Side-chain changes in a minibinder against a Deinococcus ASCH domain-containing protein

The surface covered by the binder had two parts: a helix presenting proline, phenylalanine and small polar residues, and a loop bearing arginine, alanine and cysteine. It belonged to an ASCH domain-containing protein from Deinococcus, and the binder was a helical chain of 69 residues. All structures and outcomes were computed, and none was confirmed by experiment.

Target sequence: MTTPPVLLALSVQEPWSTAILDLGKDVENRDWHRSPGLLAQARRLVGRRLMLHAGKTFDDSGVPFIRTLTGQRVLKTDCTLGAVLGVVTLKAVTVDGRPTSRWAACDAVHLHLADPIRLTDPIRCRGALGFFCPDDTVQERVRRQLAAQGVTL

Starting binder: MYREYSEEELEEIFYKFLEKKKEKGELDSEDVKALLKMFDKQKNPRSFLLNLFGSEEAIERFYETFVKK

Predicted structure:
């Protein structure tokens, strides 16, 4: 008897997490080429929904990059840090594919993301490296907000 | 079909791109510094420019208009 599936989370620095949720960023770049455990885990998660967590560190270089690609200014003051912001589906993991997206960096492991859903209210949550499992309280709050938005897990 | 650019030419294209963006008020000096730092770390500067411009055609058009002497 499995209750609703437990969602793993992935931390991303703002403003890149806002780009994923709102601006069409469909590739997350990782330097996991020499991290076989992370790669194996990522491959097992293909097809699953993940929580998208904003880390506590803001990447200032993202501001002009996102503005160049999208015309939008995503400033640190526009962001909630250290929080689950939404959910996203991991569609694929590629290690040596050529970038087919303006969001895909050369020489990175690419996590292909789709179907982003922003939570109505961010949920403060401590992050961790790699894929991590937020506690039961965070899980329930995410489920409640997604249900209120008409999303079925 | 697309022109190949030397590393020096890619730098010229990028620096001119930043100059034009700054002239339009779309980037300030700190934005330019941050993008230069990102560019300097690229192992494939052409791929980085392709992402910023959106297509090979866009790079070539920009080069012909603002960089080619």
């Amino acid at each position: 008897m499995t209750t609703p599936p437990v969602l793993l989370a992935l931390s991303v620095q703002e403003p890149w997490s806002t780009a994923i949720l709102d601006l069409g960023k469909d590739v997350e770049n990782r330097d996991w080429h020499r991290s076989p455990g992370l790669l194996a885990q990522a491959r097992r998660l293909v097809g699953r929904r993940l929580m998208l967590h904003a880390g506590k560190t803001f990447d200032d270089s993202g501001v002009p990059f996102i503005r160049t690609l999208t015309g939008q200014r995503v400033l640190k003051t526009d962001c909630t840090l250290g929080a689950v912001l939404g959910v996203v589906t991991l569609k694929a993991v590629t290690v040596d594919g050529r970038p087919t997206s303006r969001w895909a960096a050369c020489d990175a492991v690419h996590l292909h993301l789709a179907d982003p859903i922003r939570l109505t209210d961010p949920i403060r949550c401590r992050g961790a490296l790699g894929f991590f499992c937020p506690d039961d309280t965070v899980q329930e709050r995410v489920r409640r907000q997604l249900a209120a938005q008409g999303v079925t897990l | 079909m697309y022109r190949e650019y030397s590393e020096e030419e890619l730098e010229e294209i990028f620096y001119k791109f930043l100059e034009k963006k700054k002239e339009k008020g779309e980037l300030d000096s700190e934005d330019v510094k941050a993008l230069l730092k990102m560019f300097d770390k690229q192992k494939n500067p052409r791929s980085f420019l392709l992402n910023l411009f959106g297509s090979e055609e866009a790079i070539e058009r920009f080069y012909e208009t603002f960089v080619k002497k």

The binder met the target helix with Phe17 from its first helix, Glu26 and Leu27 from the following loop, and Asp31, Ala34, Leu35 and Met38 from its second. Its third helix added Phe48 and Leu52, while its Asn44, Ser47 and Asn51 faced the target loop. Each design was made from the best one so far, called the parent sequence.

The predicted affinity of the first design, E26L with T65E, was lower than that of the parent sequence. Binder residue 26 kept its backbone hydrogen bond to target Arg67, and binder residue 65, in the fourth helix, had no stable contact before or after. Elsewhere, binder Asp31 gained a salt bridge to Arg67 while binder Ala34 lost contact with target Ser61, suggesting an altered fit.

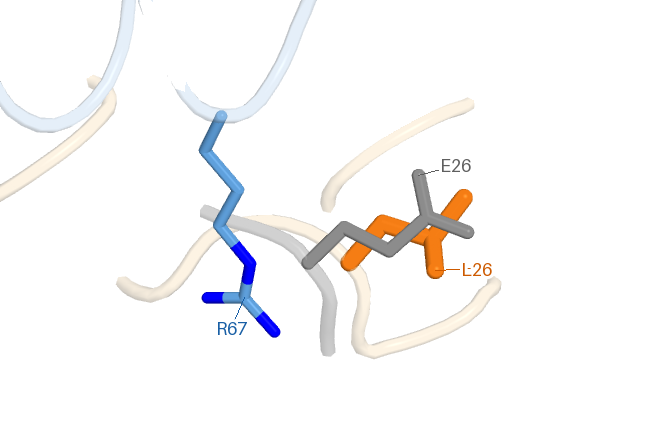
E26L beside target Arg67, with the old side chain gray, the new one orange and target residues blue. Here and below, any dashes link polar atoms that lie close in one sampled model; some don't hold up in repeat predictions, and the text doesn't count them.

When binding was modelled for L27R with F53Y, the result was a large loss. Binder Leu27 had rested on target Pro64, and binder Phe53 had only grazed target Arg102; the variant could not be placed reliably. A charge would plausibly suit the nonpolar proline ring poorly, although the two changes were not separated.

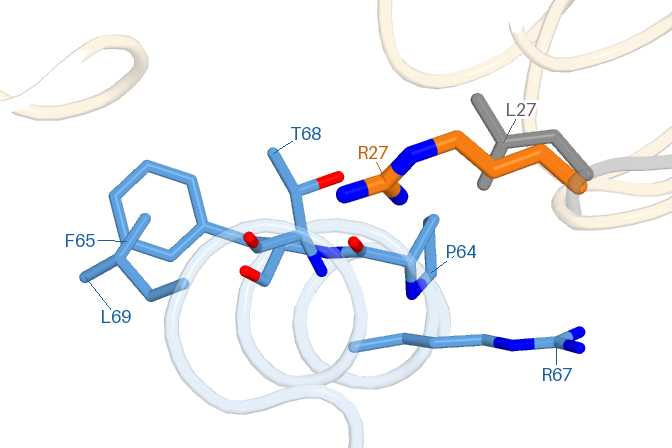
L27R laid onto the parent pose, near target Pro64, Phe65, Arg67 and Thr68.

The prediction for F17T with G54E placed it far below the parent sequence. Binder Phe17 had lain against target Thr68, and Gly54, in a binder loop, had brushed target Arg102. No dependable arrangement emerged afterwards. Threonine may have been too short to replace the ring, or the loop may have needed glycine's flexibility.

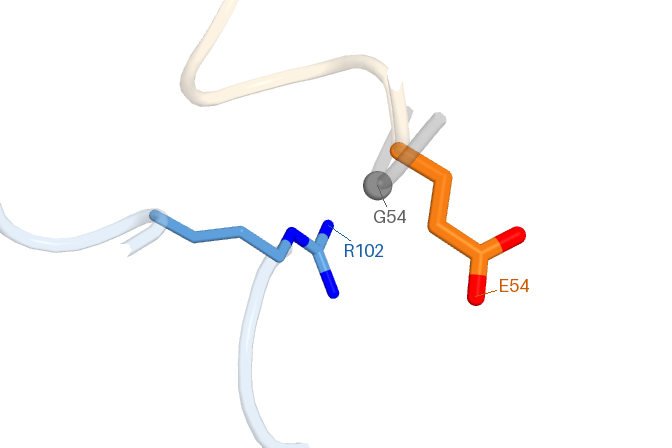
G54E beside target Arg102.

When E26L was made alone, predicted binding fell sharply. The backbone hydrogen bond to target Arg67 survived, but the binder shifted and its Met38 lost contact with target Ser61. Glutamate may therefore have helped orient the loop near the positive arginine. The milder loss in the first design suggested that T65E partly compensated, for reasons the contacts left unclear.

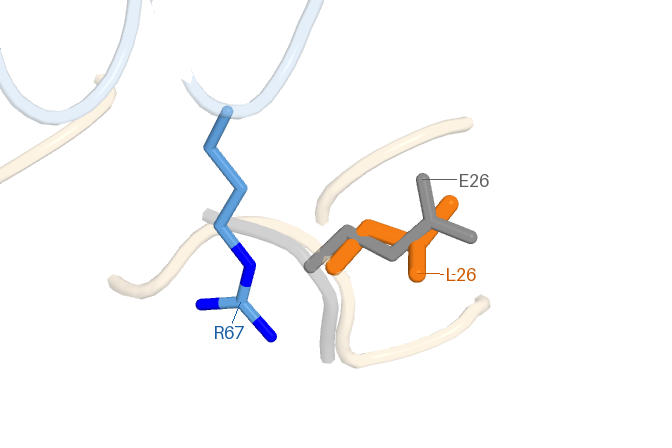
E26L beside target Arg67.

Computed affinity was severely compromised by S47G. Ser47, in the binder's third helix, had touched target Cys106, and with glycine the complex became uncertain. Glycine removes the side chain and tends to destabilize helices, and either effect could have loosened this edge of the interface.

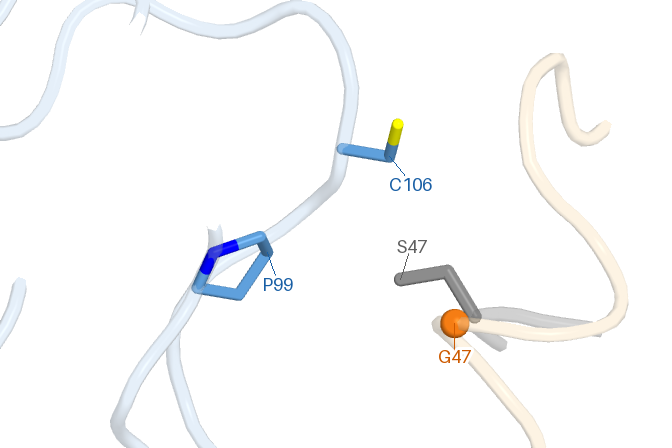
S47G laid onto the parent pose, with target Pro99 and Cys106.

For D31H, modelled binding showed a large loss relative to the parent sequence. Binder Asp31 had sat against target Pro64, and histidine touched both that residue and target Val63. The added contact evidently did not compensate, perhaps because a negative charge was useful near the target's arginines.

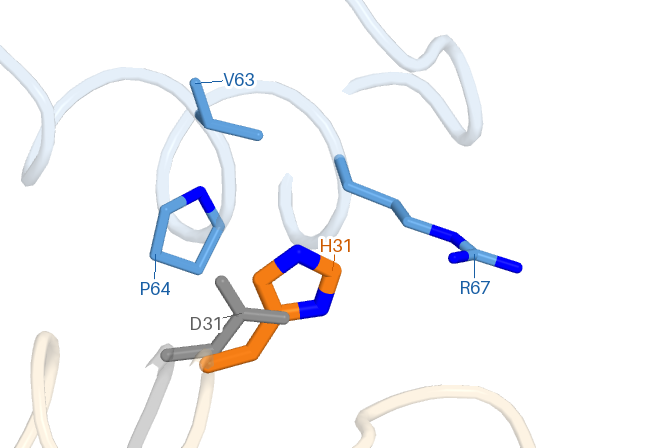
D31H with target Val63, Pro64 and Arg67.

F17Y ranked below the parent sequence in predicted binding. Both rings lay against target Thr68, so the contacts did not explain the loss. The added hydroxyl may have been awkward to accommodate on this face of the binder's first helix.

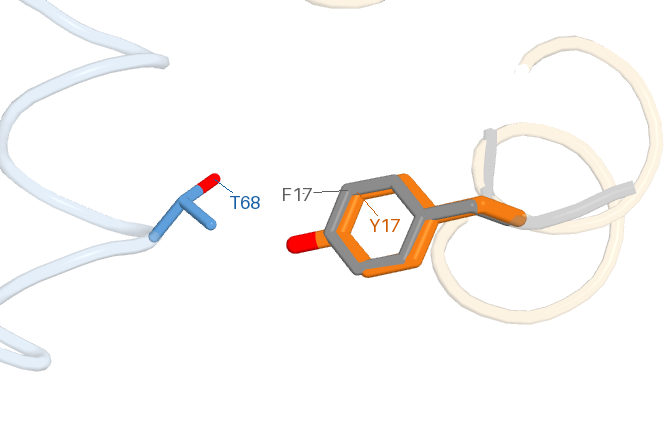
F17Y beside target Thr68.

With E26K and D31M together, expected binding dropped steeply. The two acidic binder residues had contacted target Arg67 and Pro64, respectively, and their replacement left no trustworthy model of the complex. Removing two negative charges and adding a positive one near an arginine was probably unfavorable, consistent with the earlier losses at both positions.

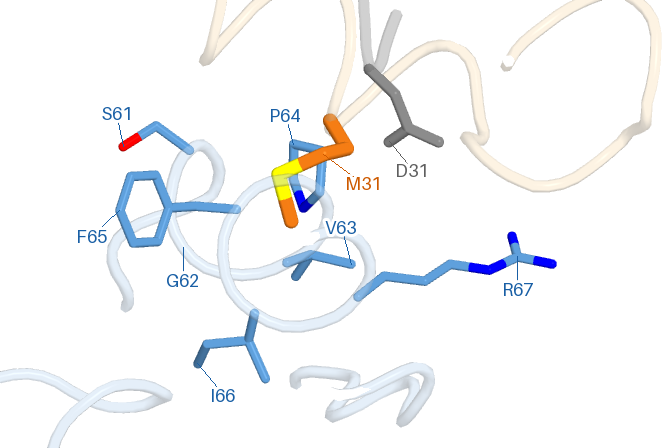
D31M laid onto the parent pose, beside target residues Ser61 to Arg67.

The modelled affinity of N44M with L52I was greatly reduced. Binder Asn44 had touched target Cys106, while binder Leu52 had nestled against target Phe65 and Thr68 and hydrogen-bonded through its backbone to target Arg102. The variant's position was unresolved. Isoleucine branches closer to the backbone and may have fitted the helix less well, but methionine could also have been responsible.

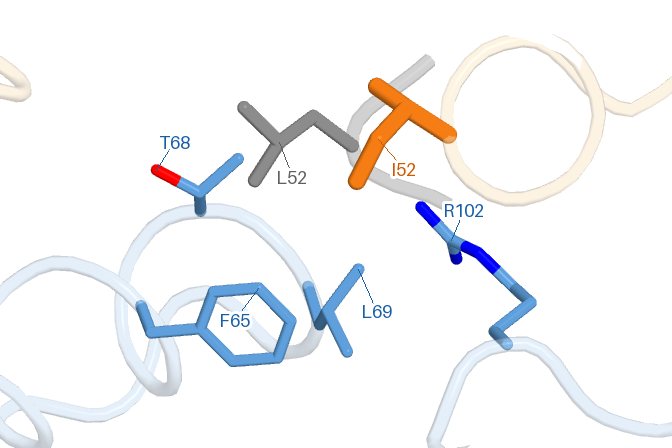
L52I among target Phe65, Thr68, Leu69 and Arg102.

Binding was next computed for L52W, and the result was a heavy loss. The contacts of binder Leu52 with both the target helix and the target loop gave way to an uncertain placement. This single change suggested that the space between them could not accept a bulky indole ring.

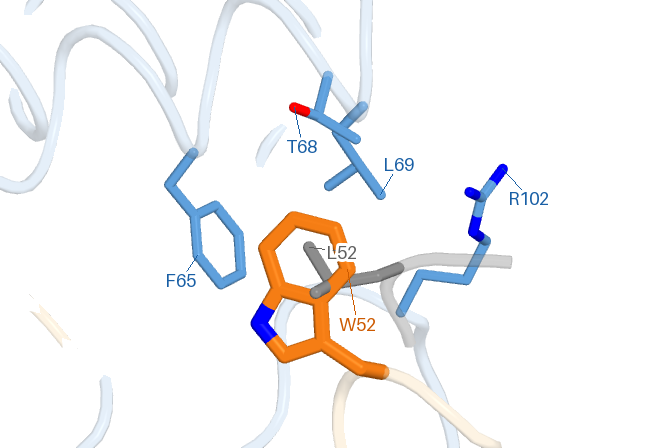
L52W among target Phe65, Thr68, Leu69 and Arg102.

The calculation put F17W with N51D far beneath the parent sequence. Binder Asn51 had leaned on target Arg102, bonded to it through its own backbone, and hydrogen-bonded to the backbone of target Ala104. The variant had no convincing fit. Aspartate lacks the amide's hydrogen-bond donor, and tryptophan may have crowded target Thr68; either could account for the result.

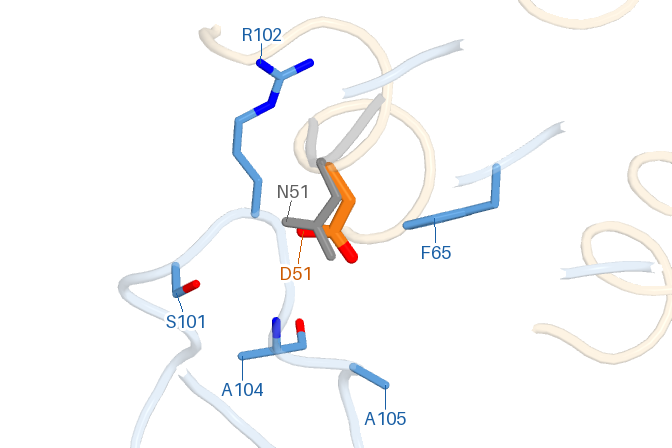
N51D laid onto the parent pose, near target Phe65, Arg102 and Ala104.

On making D31W and N51S, predicted binding went down markedly. No reliable structure remained to show the fate of the contacts with target Pro64, Arg102 and Ala104. Serine may have been too short to reach the target loop's backbone, while tryptophan replaced a small acid with a large uncharged ring.

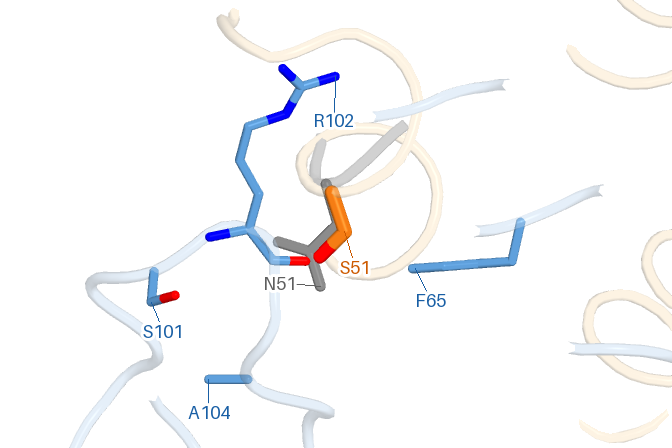
N51S laid onto the parent pose, near target Phe65, Arg102 and Ala104.

Expected affinity for A34N with L35M was much poorer. In the binder's second helix, Ala34 had fitted against target Ser61, and Leu35 against target Pro64 and Phe65. The altered binder could not be positioned with confidence. A larger polar residue and a longer flexible one may have disturbed this close fit, though neither was tested alone.

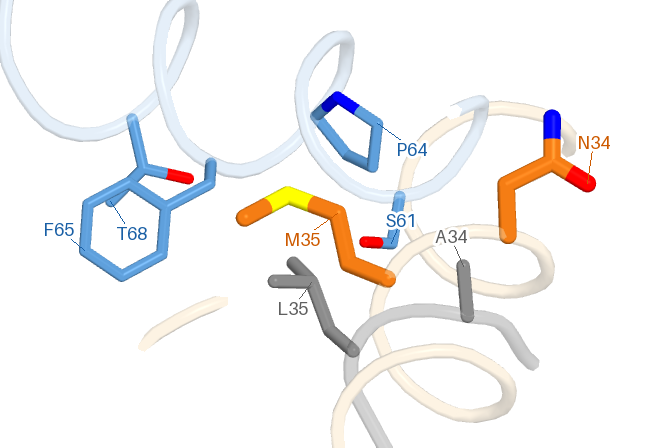
L35M and A34N with target Ser61, Pro64, Phe65 and Thr68.

For S6T with N51Q, modelled binding showed a gain over the parent sequence. Binder Gln51 retained the bond from its backbone to target Arg102, bonded to the backbone of Arg102 in place of that of target Ala104, and reached target Phe65. The extra methylene plausibly let the residue link both parts of the site while keeping its amide. Binder loop residue 6 made no lasting contact in either form, but its contribution could not be excluded. Both changes were carried forward.

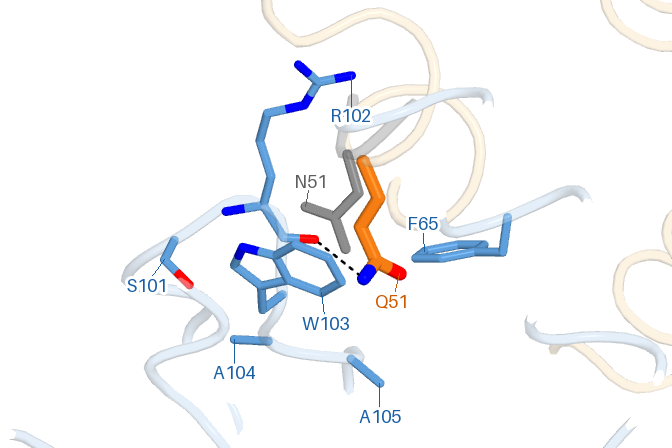
N51Q with target Phe65 and residues Ser101 to Ala105.

D31P was predicted to lie far below this new parent sequence. The aspartate had been situated near target Pro64, and the proline variant found no well-defined position. Proline removes both the charge and a backbone hydrogen-bond donor, and it may have distorted the binder's second helix.

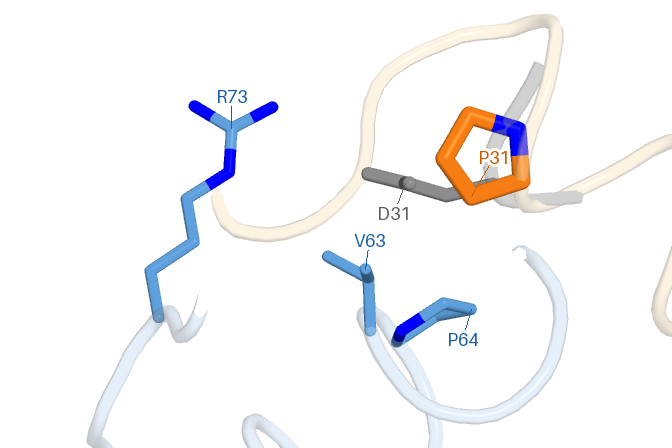
D31P laid onto the parent pose, with target Val63, Pro64 and Arg73.

When Q51H was introduced, computed binding declined sharply. Binder Gln51 had joined target Phe65 to target Arg102, whereas histidine gave no credible complex. Although histidine can form hydrogen bonds, its rigid ring probably could not reproduce the geometry of a flexible amide.

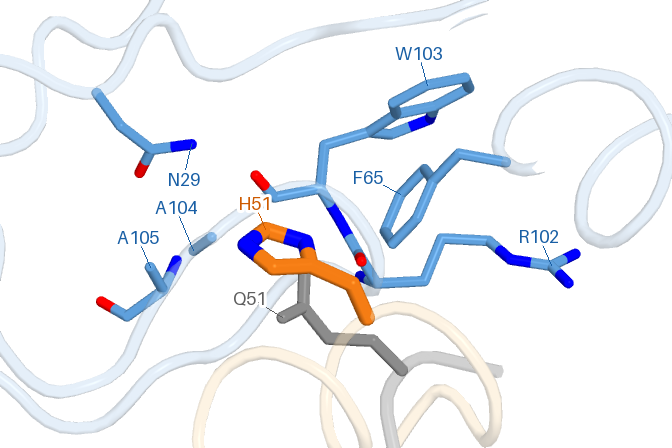
Q51H near target Phe65, Arg102, Trp103 and Ala104.

Predicted affinity was greatly weakened by L27I. Leu27, in the binder loop, had pressed against target Pro64, but isoleucine made no persistent target contact. Because the two residues are equal in size and similarly hydrophobic, the position of the branch appeared to matter.

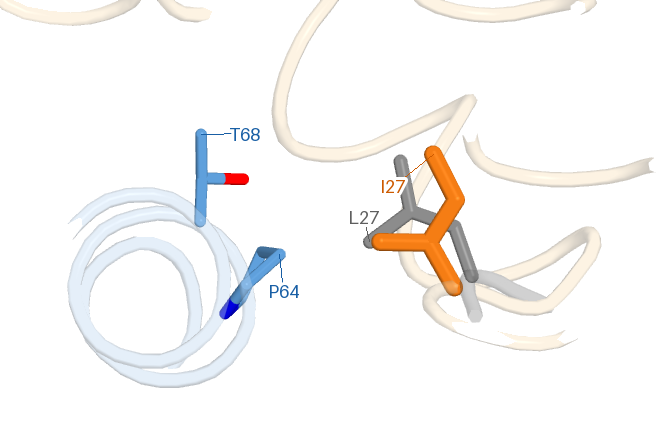
L27I with target Pro64 and Thr68.

Modelling of D28N gave a gain in binding over the parent sequence. In that parent, binder loop residue Asp28 had formed a salt bridge with target Arg73, which asparagine only skimmed. The lost contact did not itself explain the gain. Exposed salt bridges often contribute little, and a neutral amide may have eased repulsion near binder Glu26 and Asp31. The change was carried forward.

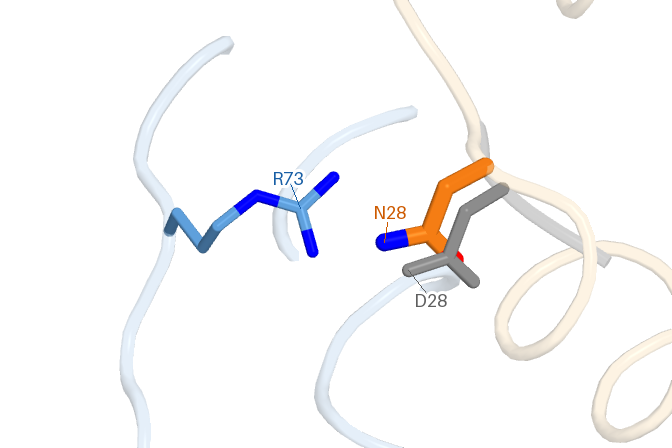
D28N beside target Arg73.

The prediction placed Y5M with N28D below the updated parent sequence. Binder Asp28 recovered its salt bridge to target Arg73, while binder loop residue 5 had no regular contact as either tyrosine or methionine. The loss agreed with a preference for asparagine at binder position 28, although Y5M may have contributed. Neither change was retained.

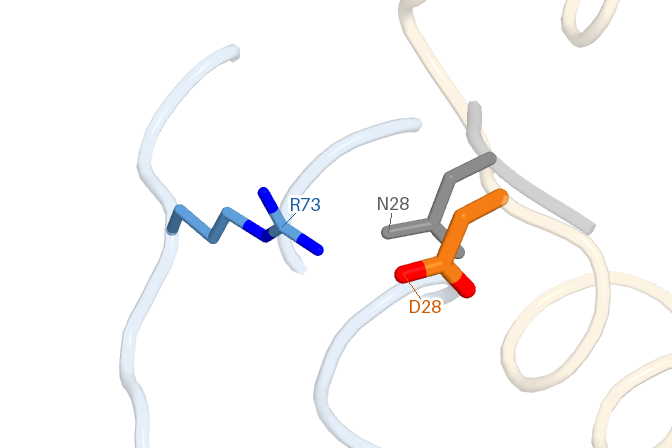
N28D beside target Arg73.

The best design overall carried S6T, N51Q and D28N. It ranked far above the starting binder, and its interface was predicted with confidence.

Final binder: MYREYTEEELEEIFYKFLEKKKEKGELNSEDVKALLKMFDKQKNPRSFLLQLFGSEEAIERFYETFVKK

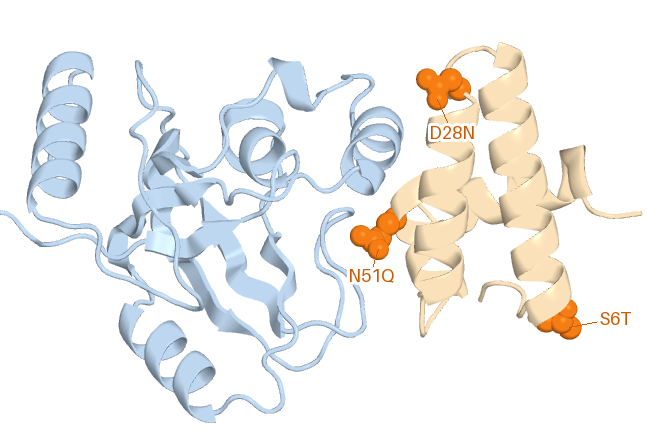
The final complex, with the target pale blue, the binder pale orange and the side chains changed by S6T, D28N and N51Q as orange spheres.

Taken together, the predictions favored a closely fitted, nonpolar cover for target Pro64, Phe65 and Thr68, supplied by binder Phe17, Leu27, Leu35, Met38, Phe48 and Leu52. Single changes supported phenylalanine at binder position 17 and leucine at 27 and 52, whereas Met38 and Phe48 were never varied. Small residues lined the edges, with binder Ala34 on target Ser61, and binder Asn44 and Ser47 on target Cys106.

Among the binder's polar positions, the predictions favored a neutral amide at 51, with glutamine reaching target Phe65 and the Arg102 backbone in the best design. They also favored acids at 26 and 31 but asparagine at 28. In the final model, the backbone of binder Glu26 bonded to target Arg67 and Arg73, and binder Asp31 formed a salt bridge with Arg73. The predictions argued against replacing those two acids, enlarging or rebranching the fitted hydrophobic side chains, and placing glycine or proline at the helical contact positions where they were tried.